Researcher: The target is large ribosomal subunit protein uL29 from Planctomycetota: MKIKEIRERQTEALKHELADCQKRLFELRTQAVTEKLEDPSRIRKTRKDIARIKTVLRQREMQQQPAGQPAPAENQKA

The starting minibinder is: SPAARLLRRLRRVAERIAREYPDKDDAIDRIVDAAEDEAVEFGREHPGDSDAATDRLHDAYVQITVEVVAAN

Here is the predicted structure of the unmutated complex.
């Protein structure tokens, strides 16, 4: 997933995706310990996705809301 | 320390990429890819890495990426 695609998502959606990726990373690490993981590139791919999501979230925190709004439930413009 | 040398190297790589690619989002994608490849190589050279140590390196290079792109 590319940064441009991540940047189009709302902050709440990114937080949920981050939590899902972190859970997946934990599961992959567990499989590696139990010898059930045969493709270590899955761990690397998951870490890259986490890194990209964290980068966007961190940028939003430092800039206090670049563009795009996190909540679609209100009548707000971008 | 070997980790500190890695992070200095990653900062130099990130600064080079940020200058070469004016599209900041393209630069970020390239920096993440380069940083992860370096982290994998570092783990191979230092067996016994814990998940916590790897996660700390990961958080460090995310912060470097944000700082370098913001400065450019």
């Amino acid at each position: 997933m590319k940064i441009k695609e991540i940047r189009e998502r709302q902050t709440e959606a990114l937080k949920h995706e981050l939590a899902d990726c972190q859970k997946r990373l934990f599961e992959l690490r567990t499989q590696a310990v139990t010898e059930k993981l045969e493709d270590p590139s899955r761990i690397r791919k998951t870490r890259k996705d986490i890194a990209r999501i964290k980068t966007v979230l961190r940028q939003r925190e430092m800039q206090q809301q670049p563009a795009g709004q996190p909540a679609p439930a209100e009548n707000q413009k971008a | 320390s070997p980790a500190a040398r890695l992070l200095r190297r990653l900062r130099r790589v990130a600064e080079r990429i940020a200058r070469e690619y004016p599209d900041k989002d393209d630069a970020i994608d390239r920096i993440v890819d380069a940083a992860e490849d370096e982290a994998v190589e570092f783990g191979r050279e230092h067996p016994g890495d814990s998940d916590a140590a790897t996660d700390r390196l990961h958080d460090a290079y995310v912060q470097i990426t944000v700082e370098v792109v913001a400065a450019n």

Modeller: All structures and outcomes here are computed predictions, with no experimental measurement behind them.

Researcher: The first variant combines Val40→Ser and Gly43→Leu in the binder's helix 2. What happens?

Modeller: Val40 rests against target Arg44, while Gly43 has no steady contact. The pair comes out ahead in the prediction and becomes the template for the next variant. Ser40 still meets Arg44, Leu43 finds no steady partner, and binder His58 gains packing against target Arg47. Leucine may support the helix better than glycine, but the two replacements' effects cannot be separated.

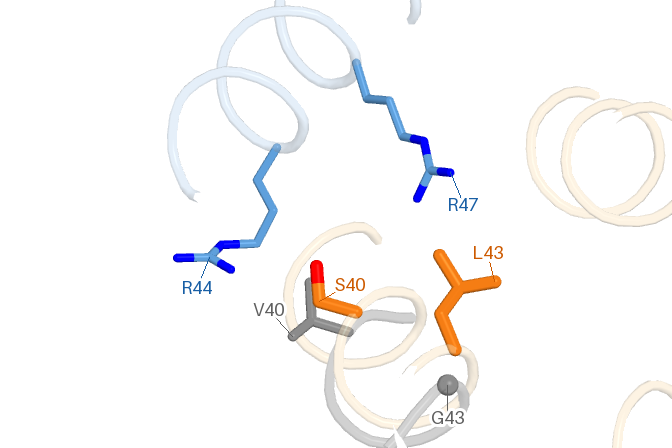
Val40→Ser and Gly43→Leu near target Arg44 and Arg47, with old side chains gray, new ones orange and target residues blue. Dashes in these pictures mark polar contacts in a single prediction; the description keeps to bonds found in a majority of the models.

Researcher: What about Tyr61→Phe in helix 3, where the tyrosine touches target Ala51?

Modeller: Predicted binding is essentially unchanged, so the template stays. Phe61 has no lasting target contact, and binder His58 loses its hydrogen bond to the backbone of target Arg47 and its packing with Ile50 and Ala51. The contacts don't explain why this costs so little.

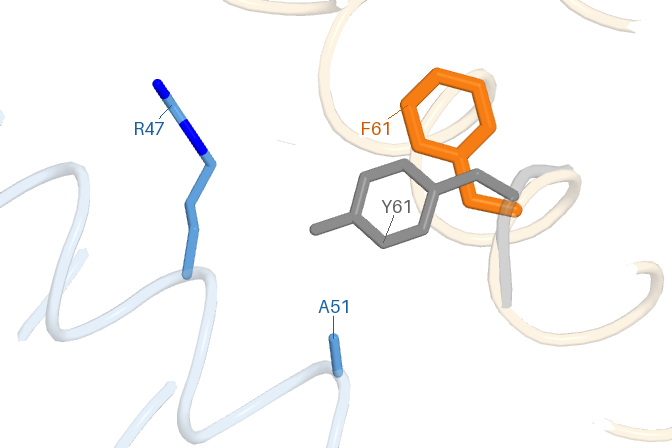
Tyr61→Phe with target Arg47 and Ala51.

Researcher: And Asp25→Met in helix 2?

Modeller: Asp25 lies against target Ile3, Lys4 and Arg7, forming a salt bridge with the arginine. The replacement is predicted to be severely damaging and is dropped. The variant cannot be placed reliably on the target, so its contacts are unknown. Losing a negative charge beside two basic residues is the likely cause.

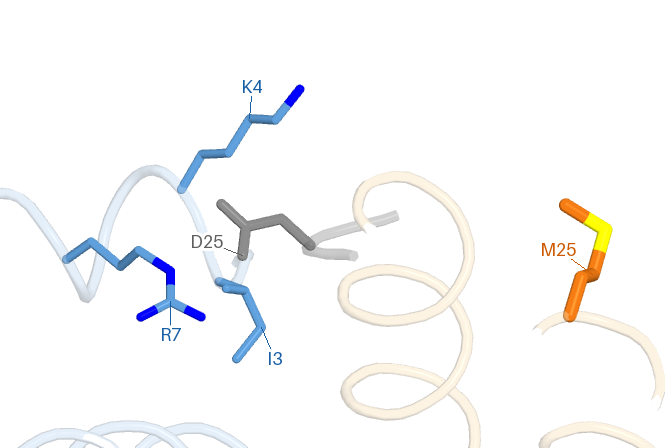
Asp25→Met laid onto the template's pose, with target Ile3, Lys4 and Arg7.

Researcher: How does Asp29→Phe in helix 2 fare together with Val62→Met in helix 3?

Modeller: Asp29 touches target Lys2 and Ile3, hydrogen-bonds to the Ile3 backbone and pairs with Arg52. Val62 sits against target Ala51 and Lys54. This variant falls far behind in the prediction. Phe29 contacts target Ile3, Ile6 and Arg52 without the polar bonds, and Met62 keeps only Lys54. Binder Asp23 and Asp25 also lose target Lys4, and binder Ile28 loses Ile3. The hold on the target's N-terminal end seems to loosen, though either replacement could be responsible.

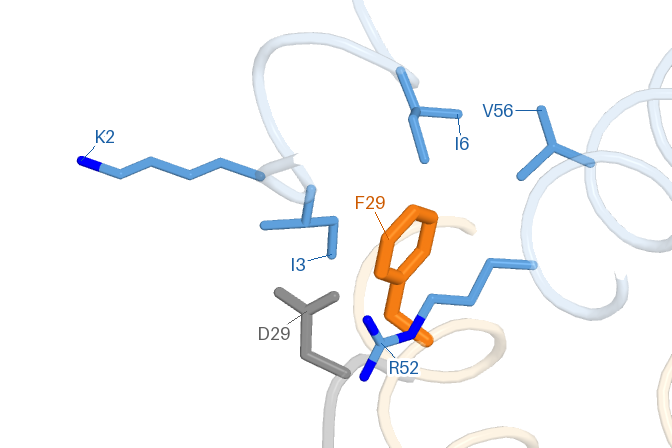
Asp29→Phe with target Lys2, Ile3, Ile6, Arg52 and Val56.

Researcher: Asp49→Val changes a binder loop residue with no steady target contact. Does it matter?

Modeller: Predicted binding is improved, and Val49 joins the template. The valine makes no steady contact either, so the interface offers no explanation. An effect on the loop's shape is possible.

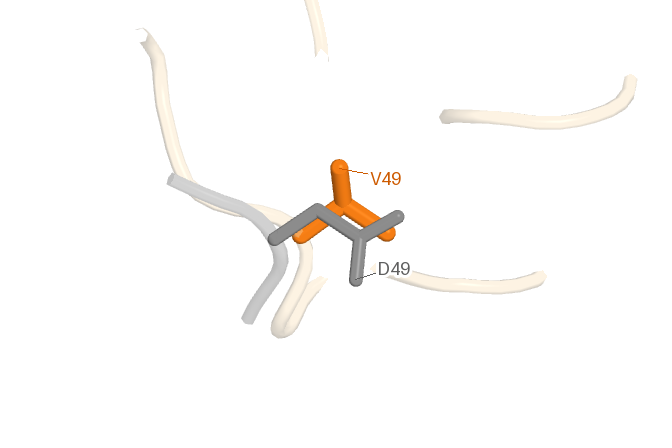
Asp49→Val, with no target residue close enough to draw.

Researcher: What does Val32→Lys do in helix 2?

Modeller: Val32 nestles among target Lys48, Ala51 and Arg52. The variant is expected to be a much weaker binder, so valine stays. Lys32 keeps Ala51 and hydrogen-bonds to target Thr55, but binder Asp37 loses a salt bridge to Lys48 and binder Ser40 loses target Arg44. A long, positive side chain probably fits poorly between two basic neighbours.

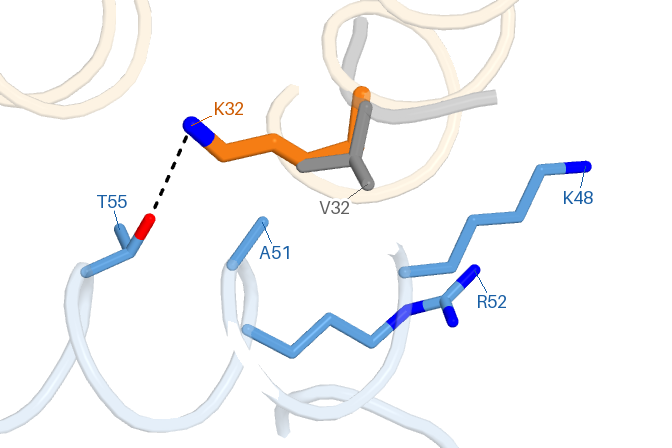
Val32→Lys with target Lys48, Ala51, Arg52 and Thr55.

Researcher: Suppose Asp29→Phe comes with Glu36→Asp, also in helix 2?

Modeller: Asp29 meets target Lys2 and Ile3, bonding to the latter's backbone, and Glu36 lies along target Arg44, Arg47 and Lys48. The predicted effect is strongly negative. Phe29 touches Lys2, Ile3, Ile6 and Arg52 but lacks the hydrogen bond. Asp36 forms salt bridges with Arg44 and Lys48 while giving up Arg47. Other polar contacts appear, yet binder Ile28 loses Ile3, and binder Val32 loses Lys48 and Ala51. The added salt bridges apparently cannot make up for the disturbed packing.

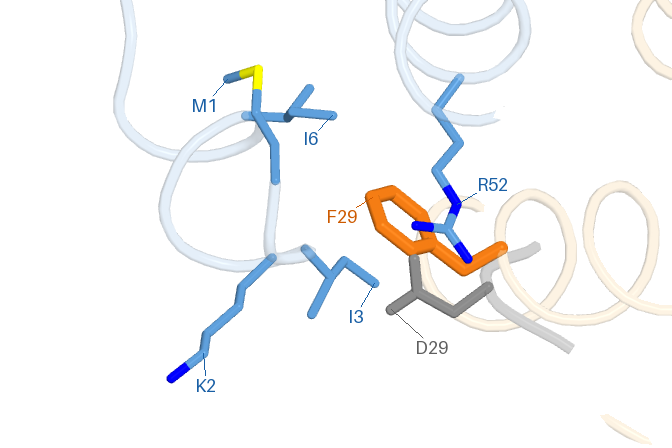
Asp29→Phe with target Met1, Lys2, Ile3, Ile6 and Arg52.

Researcher: What about Leu43→Val, given that this binder leucine has no steady target partner?

Modeller: It is predicted to be tolerated, without a gain, and the template keeps leucine. Val43 also lacks a steady contact, which may be why the difference in shape matters little.

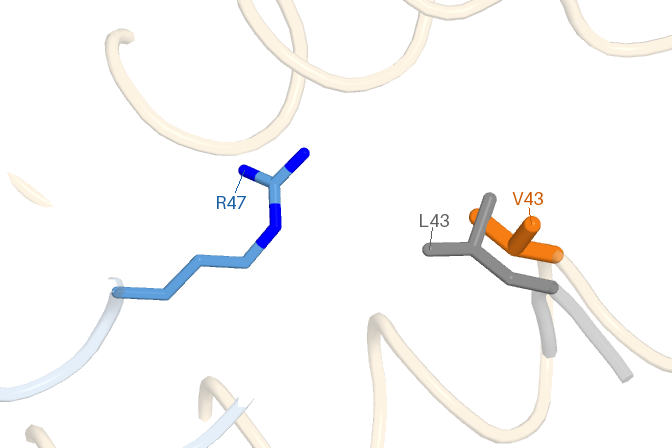
Leu43→Val with target Arg47.

Researcher: And Ala39→Leu, one turn earlier in helix 2?

Modeller: Ala39 makes no lasting contact with the target. The predicted effect is positive, and Leu39 is carried forward. It reaches target Arg47, although binder Asp37 loses its salt bridge to target Lys48. Arginine has a hydrocarbon stretch beneath its charged tip, and the larger leucine plausibly gives that stretch a surface to lie on.

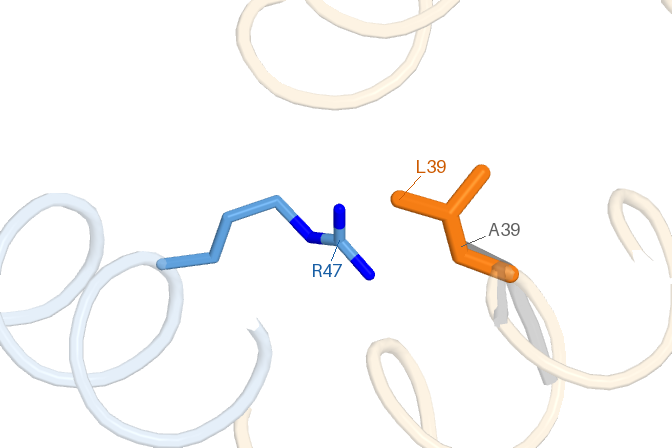
Ala39→Leu with target Arg47.

Researcher: What happens with Asp59→Arg and Val62→Glu, both in helix 3?

Modeller: Asp59 forms a salt bridge with target Lys54, and Val62 touches that lysine and Ala51. Predicted binding is greatly reduced, and neither replacement is kept. Glu62 retains both neighbours and takes over the salt bridge, while Arg59 has no steady partner. Binder Asp23, His58 and Val66 lose target Lys4, Ala51 and Met62, respectively. Arginine may be repelled by this basic surface, or glutamate may be costly to bury beside Ala51.

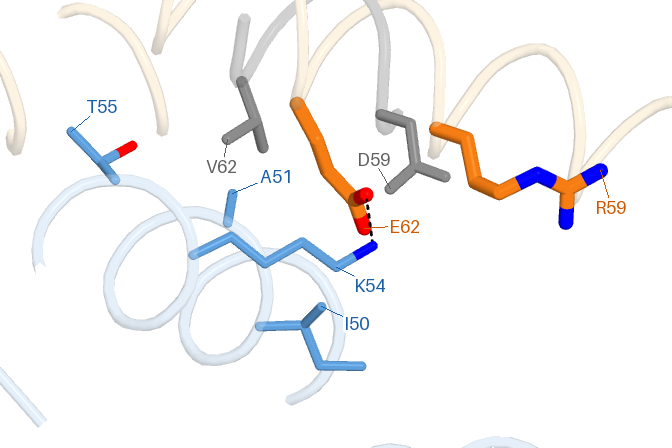
Val62→Glu and Asp59→Arg with target Ile50, Ala51, Lys54 and Thr55.

Researcher: And Val62→Ile alone, at that same contact with target Ala51 and Lys54?

Modeller: It comes out about level in the prediction, so Val62 remains. Ile62 preserves both contacts and extends to target Arg58. The site seems to accept a slightly larger branched hydrophobic residue without rewarding the extra reach.

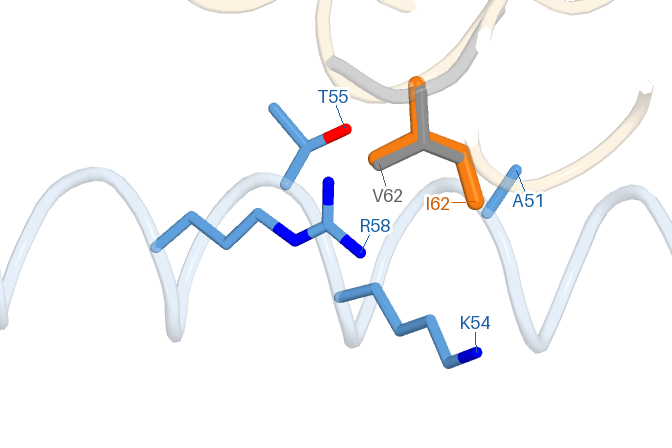
Val62→Ile with target Ala51, Lys54, Thr55 and Arg58.

Researcher: How about Leu43→Glu with Val62→Ser?

Modeller: In this template Leu43 just grazes target Arg47, and Val62 covers target Ala51 and Lys54. The variant is expected to be a far weaker binder and is set aside. Glu43 gains a salt bridge to Arg47, but Ser62 only brushes target Ala51, Lys54 and Thr55. Lost hydrophobic packing at position 62 is a plausible cause, though the glutamate could contribute.

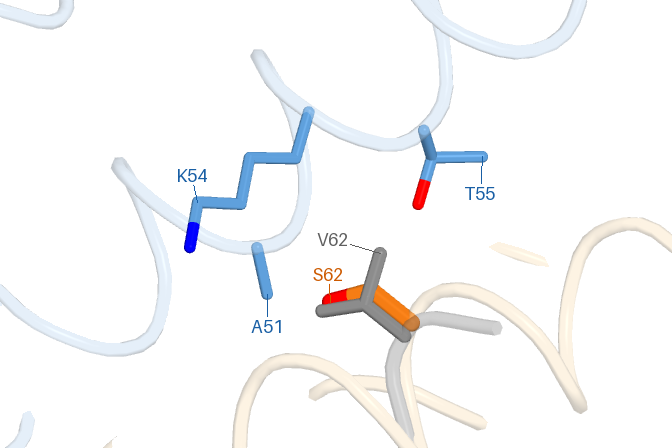
Val62→Ser with target Ala51, Lys54 and Thr55.

Researcher: What if Asp29→Phe is paired with Val69→Asn in helix 3?

Modeller: Asp29 engages target Lys2, the Ile3 backbone and Arg52, while Val69 scarcely reaches target Gln59. The pair comes out behind in the prediction. Asn69 hydrogen-bonds to Gln59, and Phe29 lies against target Met1, Lys2, Ile3 and Arg52. Binder Asp23 and Asp25 lose target Lys4, and binder Ile28 again loses Ile3. That last loss accompanies every Phe29 variant so far, which casts suspicion on the ring, although it never appears as a lone replacement.

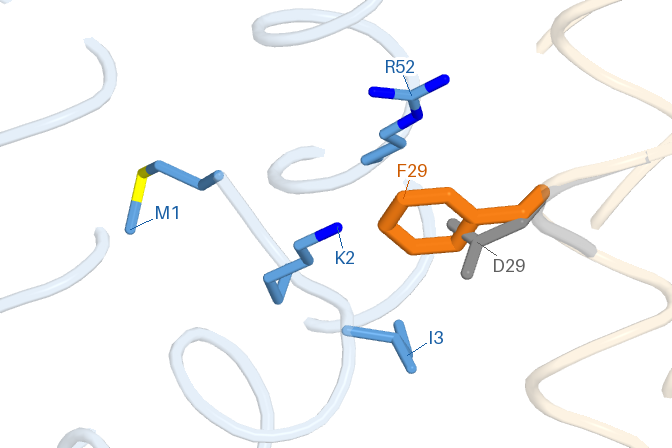
Asp29→Phe with target Met1, Lys2, Ile3 and Arg52.

Researcher: What comes of Val32→Asp in helix 2 with Asp51→Phe in helix 3?

Modeller: Val32 contacts target Lys48, Ala51 and Arg52, and binder Asp51 has a salt bridge to target Arg29. Predicted binding is reduced, so the template stands. Asp32 pairs with Arg52 but leaves Ala51, and binder Asp29 gains contacts with Arg52. Phe51 touches target Arg29 and Val33, with no salt bridge. The cost may lie in the lost nonpolar contact at 32, the lost charge at 51, or both.

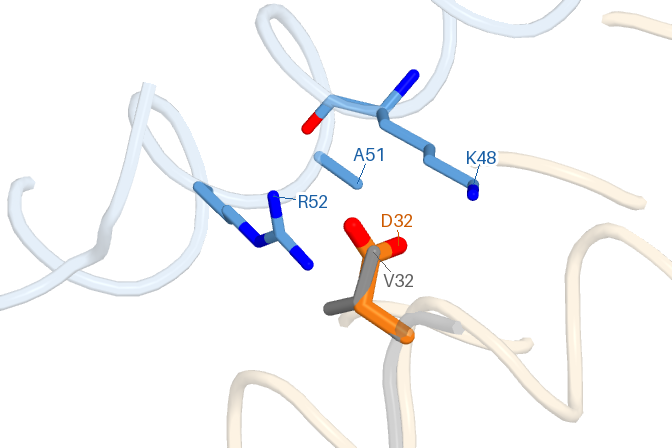
Val32→Asp with target Lys48, Ala51 and Arg52.

Researcher: Ala70→Gly changes a helix 3 residue that only skims target Met62. What is the result?

Modeller: Predicted binding is about the same, and alanine stays. Gly70 has no steady target contact, which suggests that the methyl group contributes little to the interface.

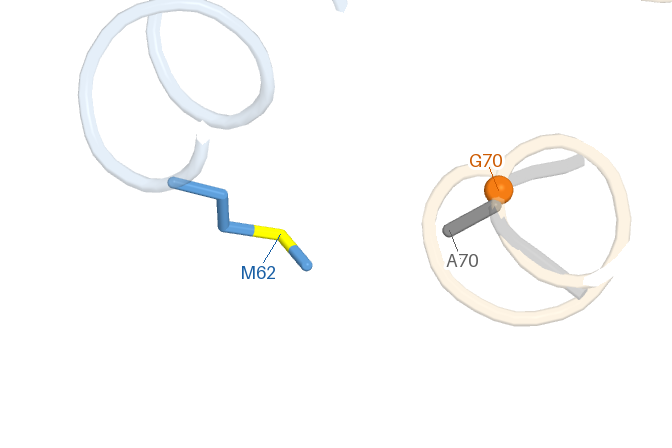
Ala70→Gly with target Met62.

Researcher: And Leu43→Met, where the binder's leucine lightly brushes target Arg47?

Modeller: The predicted effect is neutral, leaving the template as it is. Met43 makes the same glancing contact. With leucine, valine and methionine faring alike, exact shape seems unimportant here.

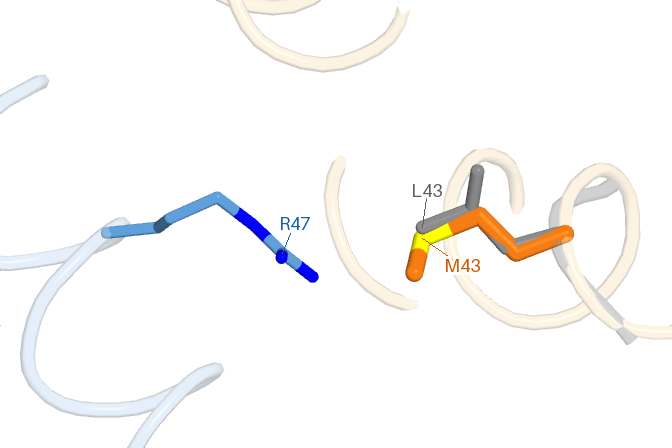
Leu43→Met with target Arg47.

Researcher: Which design is best overall?

Modeller: The template carrying Ala39→Leu, Val40→Ser, Gly43→Leu and Asp49→Val, which comes out far ahead of the start in the prediction. Its modelled interface is confident, and its sequence is: SPAARLLRRLRRVAERIAREYPDKDDAIDRIVDAAEDELSEFLREHPGVSDAATDRLHDAYVQITVEVVAAN

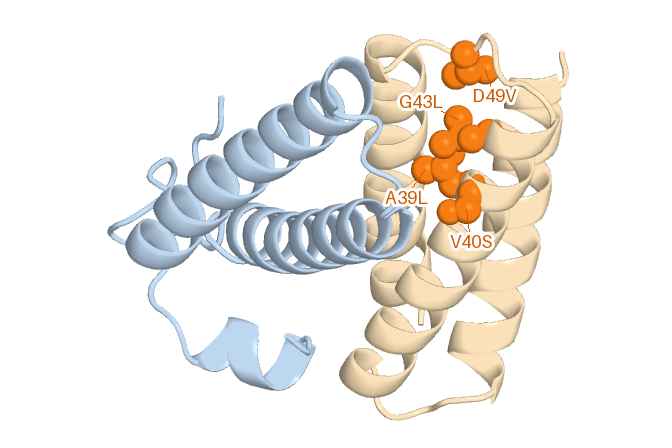
The final complex, with the target pale blue, the binder pale orange and side chains that differ from the start as orange spheres.

Researcher: So what does this target want from a binder?

Modeller: The predictions favor two helices that present acidic side chains around a compact, mostly nonpolar centre. Binder Asp25, paired with target Arg7, has the most direct support among the acids, since changing it alone to methionine is very damaging in the prediction. Binder Asp29, Glu36, Asp51 and Asp59 pair with target Arg52, Arg47, Arg29 and Lys54, respectively. They also look worth keeping, though that evidence comes from double replacements. Binder Asp23, Asp33 and Asp55 add modelled salt bridges but are never varied.

In the centre, the predictions favor small, branched hydrophobic residues against target Ala51: valine at binder position 32, and valine or isoleucine at 62. Binder Ile28, His58 and Val66 extend the packing, and leucine at 39 is preferred to alanine beside target Arg47. Positions with little target contact deserve attention too, as Val49 and the Ser40 and Leu43 pair both improve predicted binding. Conservative changes at 43, 61 and 70 are tolerated.

The predictions argue against lysine at 32 and, less directly, against aspartate there, phenylalanine at 29, arginine at 59 and polar residues at 62. Even on this basic target, variants that gain salt bridges while losing central packing are expected to bind more weakly.